# Engineering a nanobody against aspartate-semialdehyde dehydrogenase

The target was aspartate-semialdehyde dehydrogenase, an enzyme of microbial and plant amino acid biosynthesis. The site comprised a short strand near the start of the modelled chain, a helix near its end, and neighbouring loops and helices.

Target sequence: MLEEDYAKHETPVISNNSANRNVEDVPVLIPEINGVHAQIIESQKKRLGTKRGFIVVKPNCSIQSYVPPINALMEYEPQTILACTYQAISGSGKTFSECPEILDNVIPFIEGEEEKSENEPLKIWGKIERGKIVNAKNPIITTQCIRVPVTNGHLAAVYVNFKNKSSKEEIINLWENFKAPEIVLNLPSAPKKFLQYFKEDNRPQTNLDRDYENGMGISMGRLREDKVFDYKFVCLSHNTLRGAAGGGVLSAEYLTAK

Starting nanobody: QVQLVESGGGLVQPGGSLRLSCAASGFKIDEYFVSWVRQAPGEGFEWVSSIYGEILTKDGDSAKGRFTTSRDDAKNTLYLQMSNLQPEDTGVYYCATGGSPSPISGGASWGQGTQVTVSS

In silico complex, binder last:
């Protein structure tokens, strides 16, 4: 059943169906970041003619590693982001046996993933104006999305320019001290500490770190100045938990609690 | 004591339909999140959908819109209506409750599962 059919039968629905991602009154939720977008649901109910039914979309799993750490740095006004993602095979709903072509291989193409990865963050950072979510104009995001032989866990290598460059120490401090809104922190599925930074040169690793905060937390590492961009770093999220089922459950908890 | 009992599985031809039921006891199905999870032969678990409160959360890519999830609070039962079934839908279908942030992450109470086989 399509999400609109659920909503019109008075069942609120949260999914990752791309058909609703560009609809101006359908929020793309990460509760820790843009929970306030939920207020658009009243405008959506009027459009759909429903009392209780509505549609919310989970972000694509490709962005869940880099949107949270960049979001924590918004006061520095990110201008340009280059992200290369290394995406697990479970992101396609497949195992190694269902995807033998990934063994001893790297596949540098995931259909439609670059467009989603470049555009979805702008809606998440958008503002509500006259019953519509208006996309942010910055940062400009360019991505390459690559399938790798990993079961779970999406890693991203990120390069970023800021309008107001800050020190490495201040960036790490903002990440380590990030606090989600109190209503989100108290939800059963919410991570207690959303963001963590590793000082070790070889962390994060998908095998070691994907389960941070029961798969709901985000790990960063390798933050350093770059020759071309202001900074570069790596980040990791669990694509089937934060990026899928867990993100959906957390959003449902949030929408029920608020 | 929490119990979940799945039923309604069976052998069907491609293009066929099934309705799975999950009868819950020991808790009220509208007070906890409950989920459908499936496992193809030799594969890992795949989350299909969850309901928490009034809100349905689903994998928009799973089954490509062929599955409909619903809950009957009076009967304390979760349903999965499956249509236009294909061989890749073959597997054991479980319902589960608990297991934050997802039943797959552990700590959930699971039913025994019901087998769905799609074969000509």
């Amino acid at each position: 059943m399509l999400e609109e059919d659920y909503a019109k039968h008075e069942t609120p629905v949260i999914s990752n169906n791309s058909a609703n991602r560009n609809v101006e009154d359908v929020p793309v939720l990460i509760p820790e970041i843009n929970g306030v977008h939920a207020q658009i649901i009243e405008s959506q109910k009027k459009r759909l003619g429903t009392k209780r039914g509505f549609i919310v979309v989970k972000p694509n799993c490709s962005i869940q590693s880099y949107v949270p750490p960049i979001n924590a740095l918004m006061e520095y006004e990110p201008q340009t982001i280059l992200a290369c993602t290394y995406q697990a095979i479970s992101g396609s709903g497949k195992t190694f046996s269902e995807c033998p072509e990934i063994l001893d291989n790297v596949i540098p193409f995931i259909e439609g993933e670059e467009e989603k990865s470049e555009n979805e963050p702008l809606k998440i950072w958008g503002k509500i104006e006259r019953g519509k979510i208006v996309n942010a104009k910055n940062p400009i995001i360019t991505t390459q999305c690559i399938r790798v032989p990993v079961t779970n866990g999406h890693l991203a290598a990120v390069y970023v320019n800021f309008k107001n460059k800050s020190s490495k120490e201040e960036i790490i401090n903002l990440w380590e001290n990030f606090k989600a809104p109190e209503i989100v922190l108290n939800l059963p599925s919410a991570p207690k500490k959303f963001l963590q930074y590793f000082k070790e040169d070889n962390r994060p690793q998908t095998n070691l770190d994907r389960d941070y905060e029961n798969g709901m937390g985000i790990s960063m590492g390798r933050l350093r100045e770059d020759k071309v961009f202001d900074y570069k770093f790596v980040c990791l999220s669990h694509n089937t938990l934060r990026g899928a089922a867990g993100g959906g459950v957390l959003s449902a908890e949030y929408l029920t609690a608020k | 004591q929490v119990q979940l009992v799945e039923s309604g599985g069976g052998l069907v031809q491609p293009g066929g339909s099934l309705r799975l039921s999950c009868a819950a006891s020991g808790f009220k199905i509208d007070e906890y999140f409950v989920s459908w999870v499936r496992q193809a032969p030799g594969e890992g678990f795949e989350w299909v959908s969850s309901i928490y409160g009034e809100i349905l959360t689903k994998d928009g890519d799973s089954a490509k819109g062929r599955f409909t999830t619903s809950r009957d609070d009076a009967k304390n039962t979760l349903y999965l209506q499956m249509s236009n079934l294909q061989p890749e839908d073959t597997g054991v279908y479980y319902c589960a409750t608990g297991g934050s942030p997802s039943p797959i992450s552990g700590g959930a109470s699971w039913g025994q599962g019901t087998q769905v086989t799609v074969s000509s």

All structures and binding outcomes here were predicted, and no affinity was measured. Residues are numbered sequentially along each chain, not by an antibody scheme. Every edit was in the nanobody, and each mutant was compared with its parent, the best design up to that point.

## The CDR3 and CDR2 contacts

With glutamine in place of Ser102 in CDR3, the first mutant was predicted to bind far more weakly. The serine had only grazed target Leu241, Ala245 and Gly246. The mutant could not be placed reliably on the target, and such light contacts did not explain why.

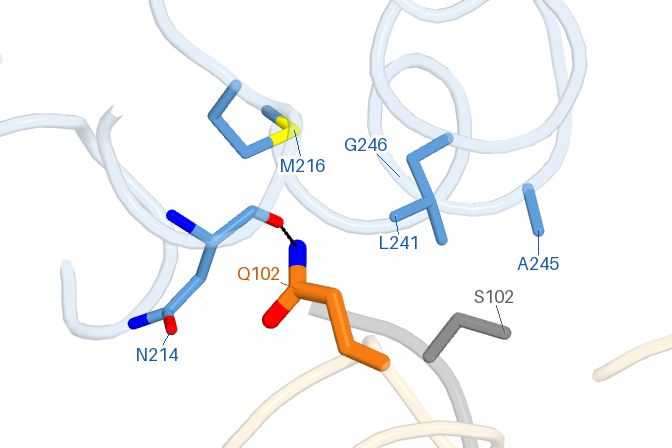
Glutamine in place of Ser102 near target Leu241, Ala245 and Gly246, with the old side chain gray, the new one orange and target residues blue. These views use one predicted model apiece and draw its polar contacts as dashes; only those that persist from model to model count as bonds in the text.

Phenylalanine in place of Tyr52 and threonine in place of Asp59, both in CDR2, sharply decreased predicted affinity. The tyrosine had rested against target Ala252, Glu253 and Thr256, while the aspartate lay at the fringe of target Asn16. No dependable complex emerged, and neither edit could be blamed individually.

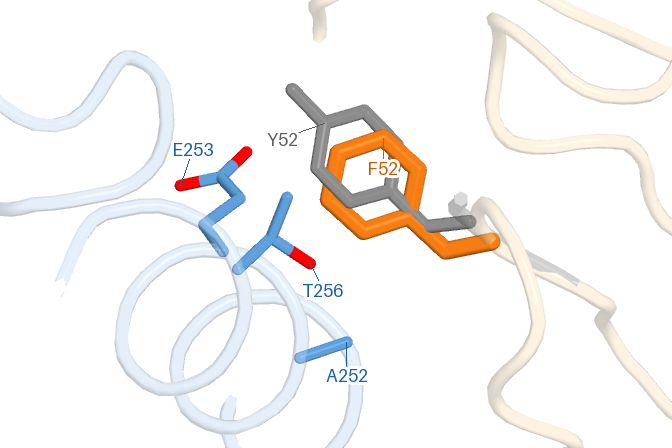
Phenylalanine in place of Tyr52, with target Ala252, Glu253 and Thr256.

Phenylalanine in place of Leu56, with asparagine in place of Ser100, was expected to reduce affinity greatly. Leu56 had contacted target Tyr6 and Val13, and its backbone had paired with target Pro12 and Ile14. Ser100 had hydrogen-bonded to target Ser189 and the Pro188 backbone. Either larger side chain might have disturbed these contacts, but the mutant's position was too uncertain to tell.

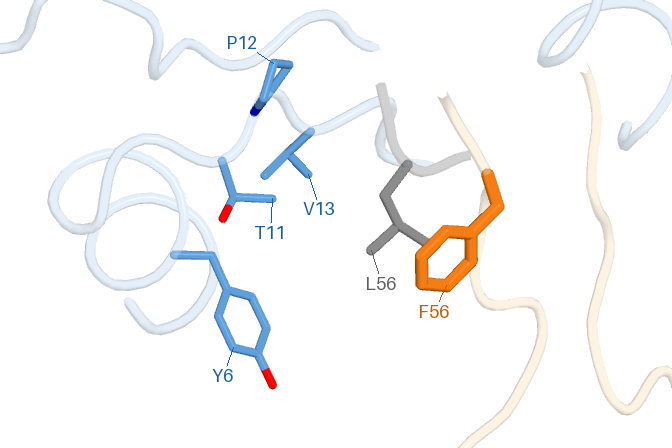
Phenylalanine in place of Leu56, with target Tyr6, Pro12 and Val13.

Aspartate in place of Ser50 in CDR2 caused a large decrease in predicted affinity, with no credible binding mode. The serine had just reached target Val249. A carboxylate beside this nonpolar residue would probably shed water without gaining a partner.

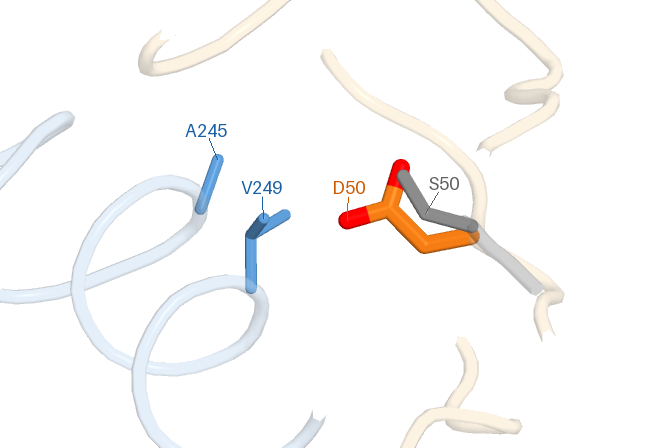
Aspartate in place of Ser50, overlaid on the parent's pose near target Ala245 and Val249.

A mutant with arginine in place of both Ser100 and Ser102, and threonine in place of Ser105, was predicted to bind much more weakly. The serines had bonded to the target's Pro188–Ser189 loop or lain near its Leu241. Long, charged side chains may have been hard to accommodate here, although no reliable structure showed this.

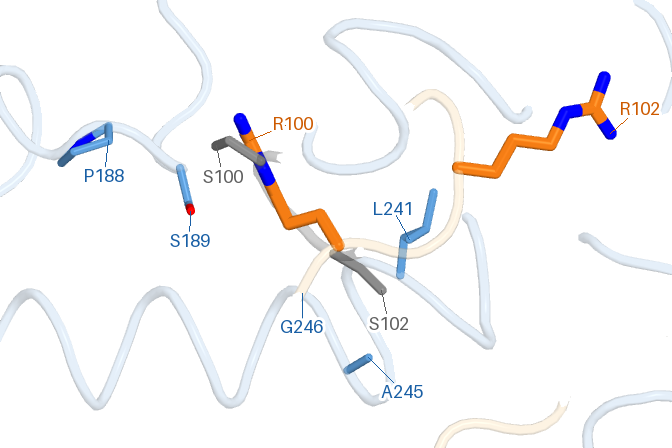
Arginine in place of Ser100 and Ser102, overlaid on the parent's pose near target Ser189 and Leu241.

Phenylalanine in place of Tyr52, valine in place of Lys58 and glutamine in place of Ser102 together lowered predicted affinity steeply, leaving the pose unresolved. Lys58, in CDR2, had formed a salt bridge with target Glu3 and lain along target Tyr6, Val13 and Ser15. Valine could not keep that bridge, but the glutamine edit alone had already produced a large predicted loss.

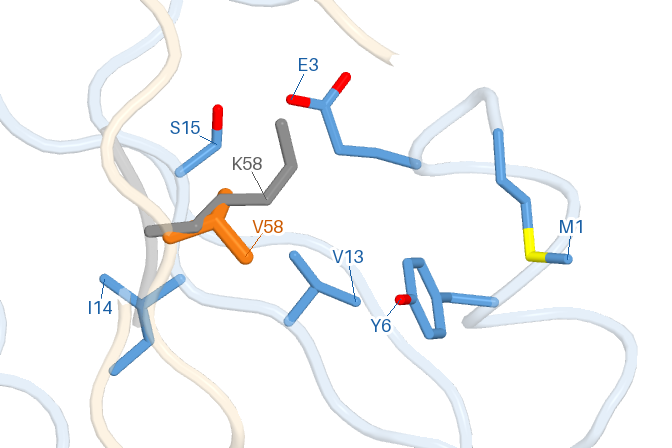
Valine in place of Lys58, with target Glu3, Tyr6, Val13 and Ser15.

## CDR2 between the target's strand and helix

Aspartate in place of Tyr52 and alanine in place of Glu54 were expected to reduce affinity severely. These edits exchanged a ring for a negative charge near target Glu253 and removed a salt bridge to target Arg52. Either could explain the lack of a convincing complex.

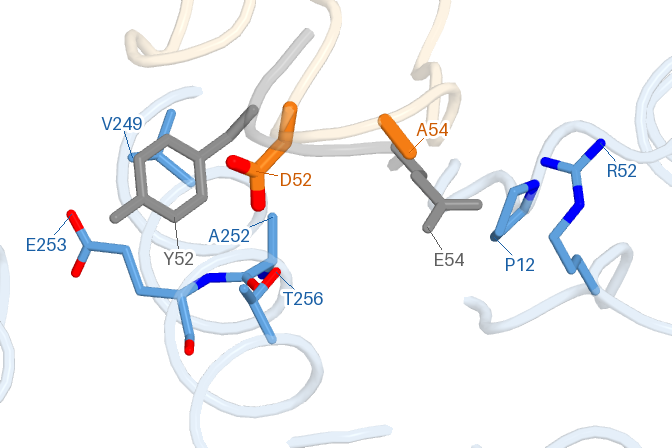
Aspartate in place of Tyr52 and alanine in place of Glu54, overlaid on the parent's pose near target Arg52 and Glu253.

With arginine in place of Glu54 and histidine in place of Ile55, predicted affinity again fell steeply and the binding mode was undefined. Arginine would face a like charge in target Arg52. The more polar histidine probably suited the patch that Ile55 had filled, formed by target Pro12, Ile14, Ala252 and Leu255, less well.

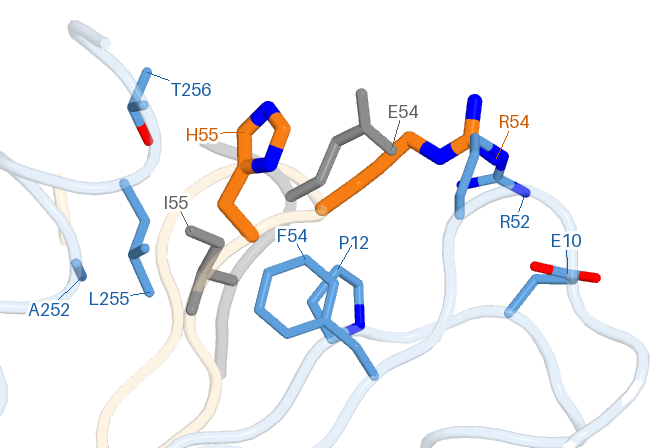
Arginine in place of Glu54 and histidine in place of Ile55, overlaid on the parent's pose near target Pro12, Arg52 and Leu255.

The mutant with only tyrosine in place of Leu56 was predicted to bind far more weakly and had no trustworthy pose. Like the earlier phenylalanine, the ring may have been too bulky to sit by target Tyr6 and Val13 while the backbones stayed paired.

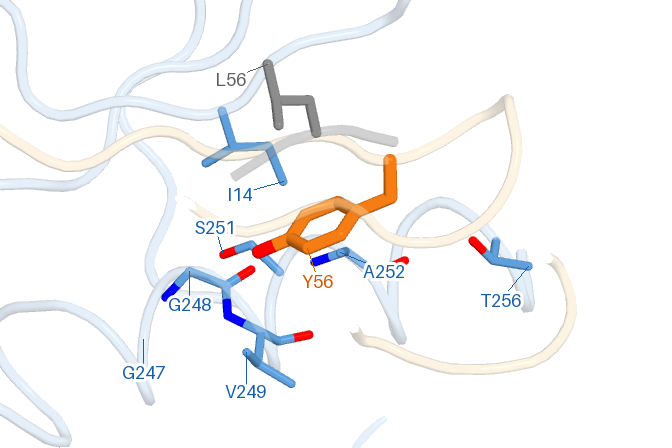
Tyrosine in place of Leu56, overlaid on the parent's pose with target Ile14, Gly248 and Ala252.

## The helix face around target Val249

Alanine in place of Phe33 in CDR1, phenylalanine in place of Tyr52 and glutamine in place of Ser102 increased predicted affinity, and this mutant became the parent. Phe33 had made no steady target contact, whereas Ala33 met target Val249. Phe52 kept the tyrosine's partners, and Gln102 brushed target Asn152, His238, Thr240 and Leu241. Elsewhere, Lys58 lost contact with target Ser15, and hydrogen bonds from Thr69 to target Tyr6 and from Ser100 to target Ser189 disappeared.

The edits at 52 and 102 had previously appeared only in mutants predicted to be much weaker, so their effects seemed to depend on context. Removing the ring at 33 may have let the nanobody settle against the helix, but that edit was never tested alone.

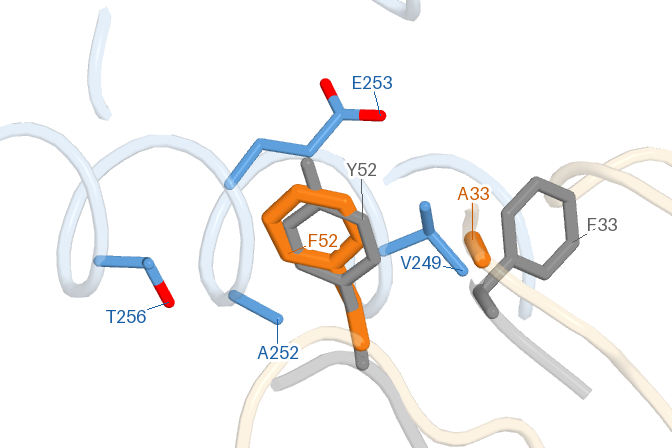
Phenylalanine in place of Tyr52 and alanine in place of Phe33, with target Val249, Ala252, Glu253 and Thr256.

Isoleucine in place of Thr57 in CDR2 was expected to enhance affinity and was carried forward. Threonine had touched target Ile14 and Gly248 and hydrogen-bonded to the glycine's backbone. Isoleucine gave up that bond, kept both neighbours and also reached target Ala252. Fuller nonpolar packing apparently outweighed the lost bond.

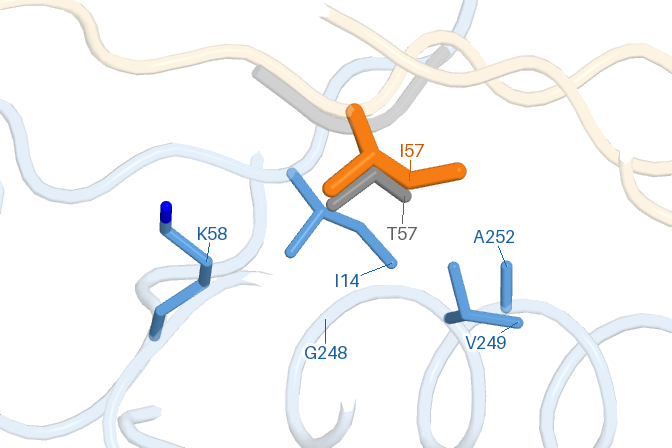
Isoleucine in place of Thr57, with target Ile14, Gly248 and Ala252.

## Along the target strand at Ile14

Valine in place of Lys58, with alanine in place of Gly99 in CDR3, left predicted affinity essentially unchanged, so the parent was retained. In this parent, Lys58 no longer showed its salt bridge. Valine preserved the backbone pairing with target Ile14 but traded target Tyr6 and Val13 for Ser15. Gly99 had skimmed target Ala245, Gly246 and Val249, whereas the Ala99 backbone bonded to target Ser189, and Pro101 gained contact with target Val249. Gains and losses may have cancelled.

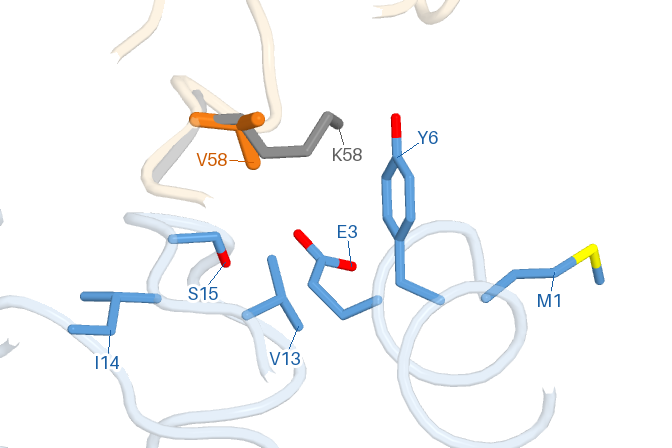
Valine in place of Lys58, with target Tyr6, Val13, Ile14 and Ser15.

A mutant carrying valine in place of Glu54, arginine in place of Ile55 and proline in place of Leu56 was predicted to bind far more weakly. No reliable complex was found, and each edit offered a possible reason. Valine removed the bridge to target Arg52, arginine brought charge to a nonpolar patch, and proline lacked the backbone NH used in strand pairing.

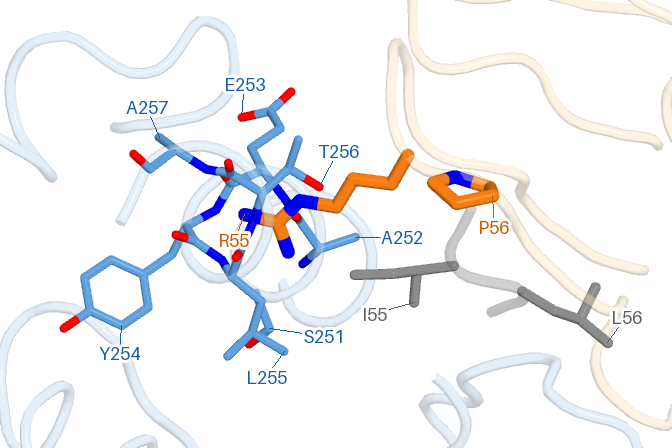
Arginine in place of Ile55 and proline in place of Leu56, overlaid on the parent's pose near target Ala252, Leu255 and Thr256.

Glycine in place of Ile55, valine in place of Lys58 and aspartate in place of Ser105 greatly decreased predicted affinity and left the pose in doubt. Because valine had been tolerated in another mutant of this parent, suspicion fell on the other edits. Glycine emptied the nonpolar patch, which now included target Phe54, and aspartate added charge where serine had touched target Asn214.

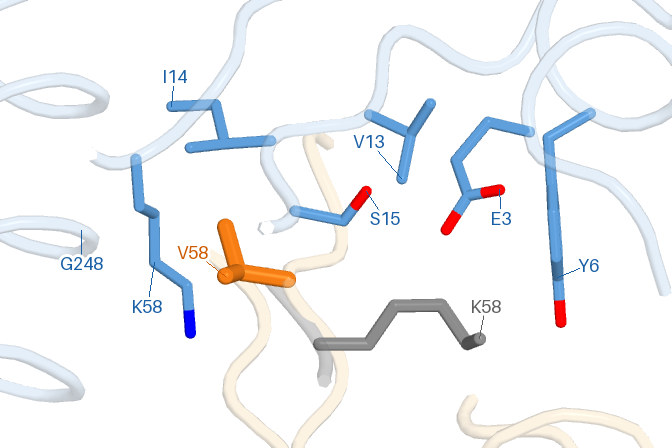
Valine in place of Lys58, overlaid on the parent's pose near target Tyr6, Val13 and Ile14.

With isoleucine in place of Lys58 and asparagine in place of Asp59, the mutant was predicted to bind more tightly and replaced the parent. Ile58 lost contact with target Tyr6, kept Val13 and the backbone pairing with Ile14, and gained Leu2 and Ser15. Asn59 retained the aspartate's hydrogen bond to target Asn16 without its charge. Isoleucine's longer reach than valine may have helped, but the two edits were not separated.

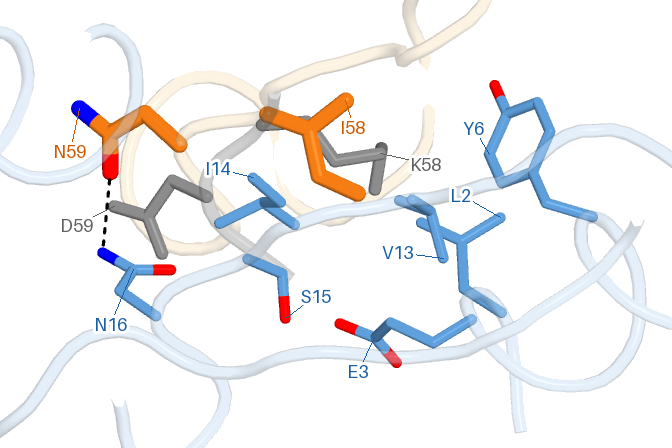
Isoleucine in place of Lys58 and asparagine in place of Asp59, with target Leu2, Val13, Ser15 and Asn16.

## What the target asks of a binder

That last mutant was the best overall, with a confidently modelled interface and much higher predicted affinity than the start. It carried Ala33, Phe52, Ile57, Ile58, Asn59 and Gln102.

Final nanobody: QVQLVESGGGLVQPGGSLRLSCAASGFKIDEYAVSWVRQAPGEGFEWVSSIFGEILIINGDSAKGRFTTSRDDAKNTLYLQMSNLQPEDTGVYYCATGGSPQPISGGASWGQGTQVTVSS

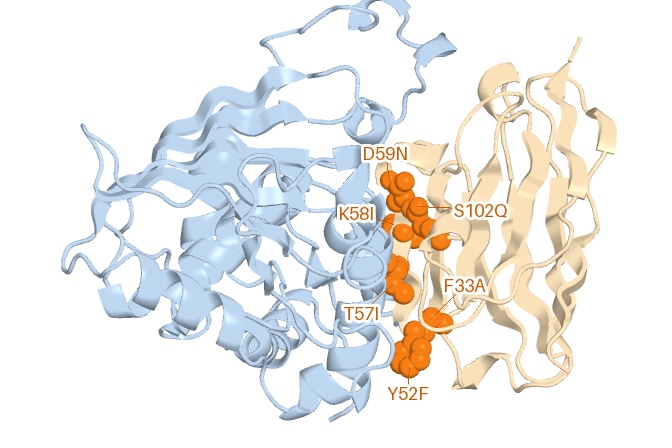
The final complex, with the target pale blue, the nanobody pale orange and side chains that differ from the start as orange spheres.

The predictions favored a CDR2 whose backbone paired with target Pro12 and Ile14, supported by aliphatic side chains at nanobody positions 55 to 58. Isoleucine at 57 had the clearest support, as the only gain from a single edit. Around this core, they favored a ring at 52 against the helix, glutamate at 54 facing target Arg52, and a hydrogen-bonding group at 59 for target Asn16.

Small Ala33 and polar Gln102 were favored only as part of a combination, with Gln102 finally bonding to target Thr240. Pro101, Ser105 and framework Trp47 covered target Leu241 and Ala245, while framework Glu43 bonded to target Thr95 and Ser97.

The predictions argued against aspartate at 50 and tyrosine at 56. Less directly, since these edits came in groups, they disfavored losing the acid at 54, charged or polar residues or glycine at 55, phenylalanine or proline at 56, and arginines in CDR3.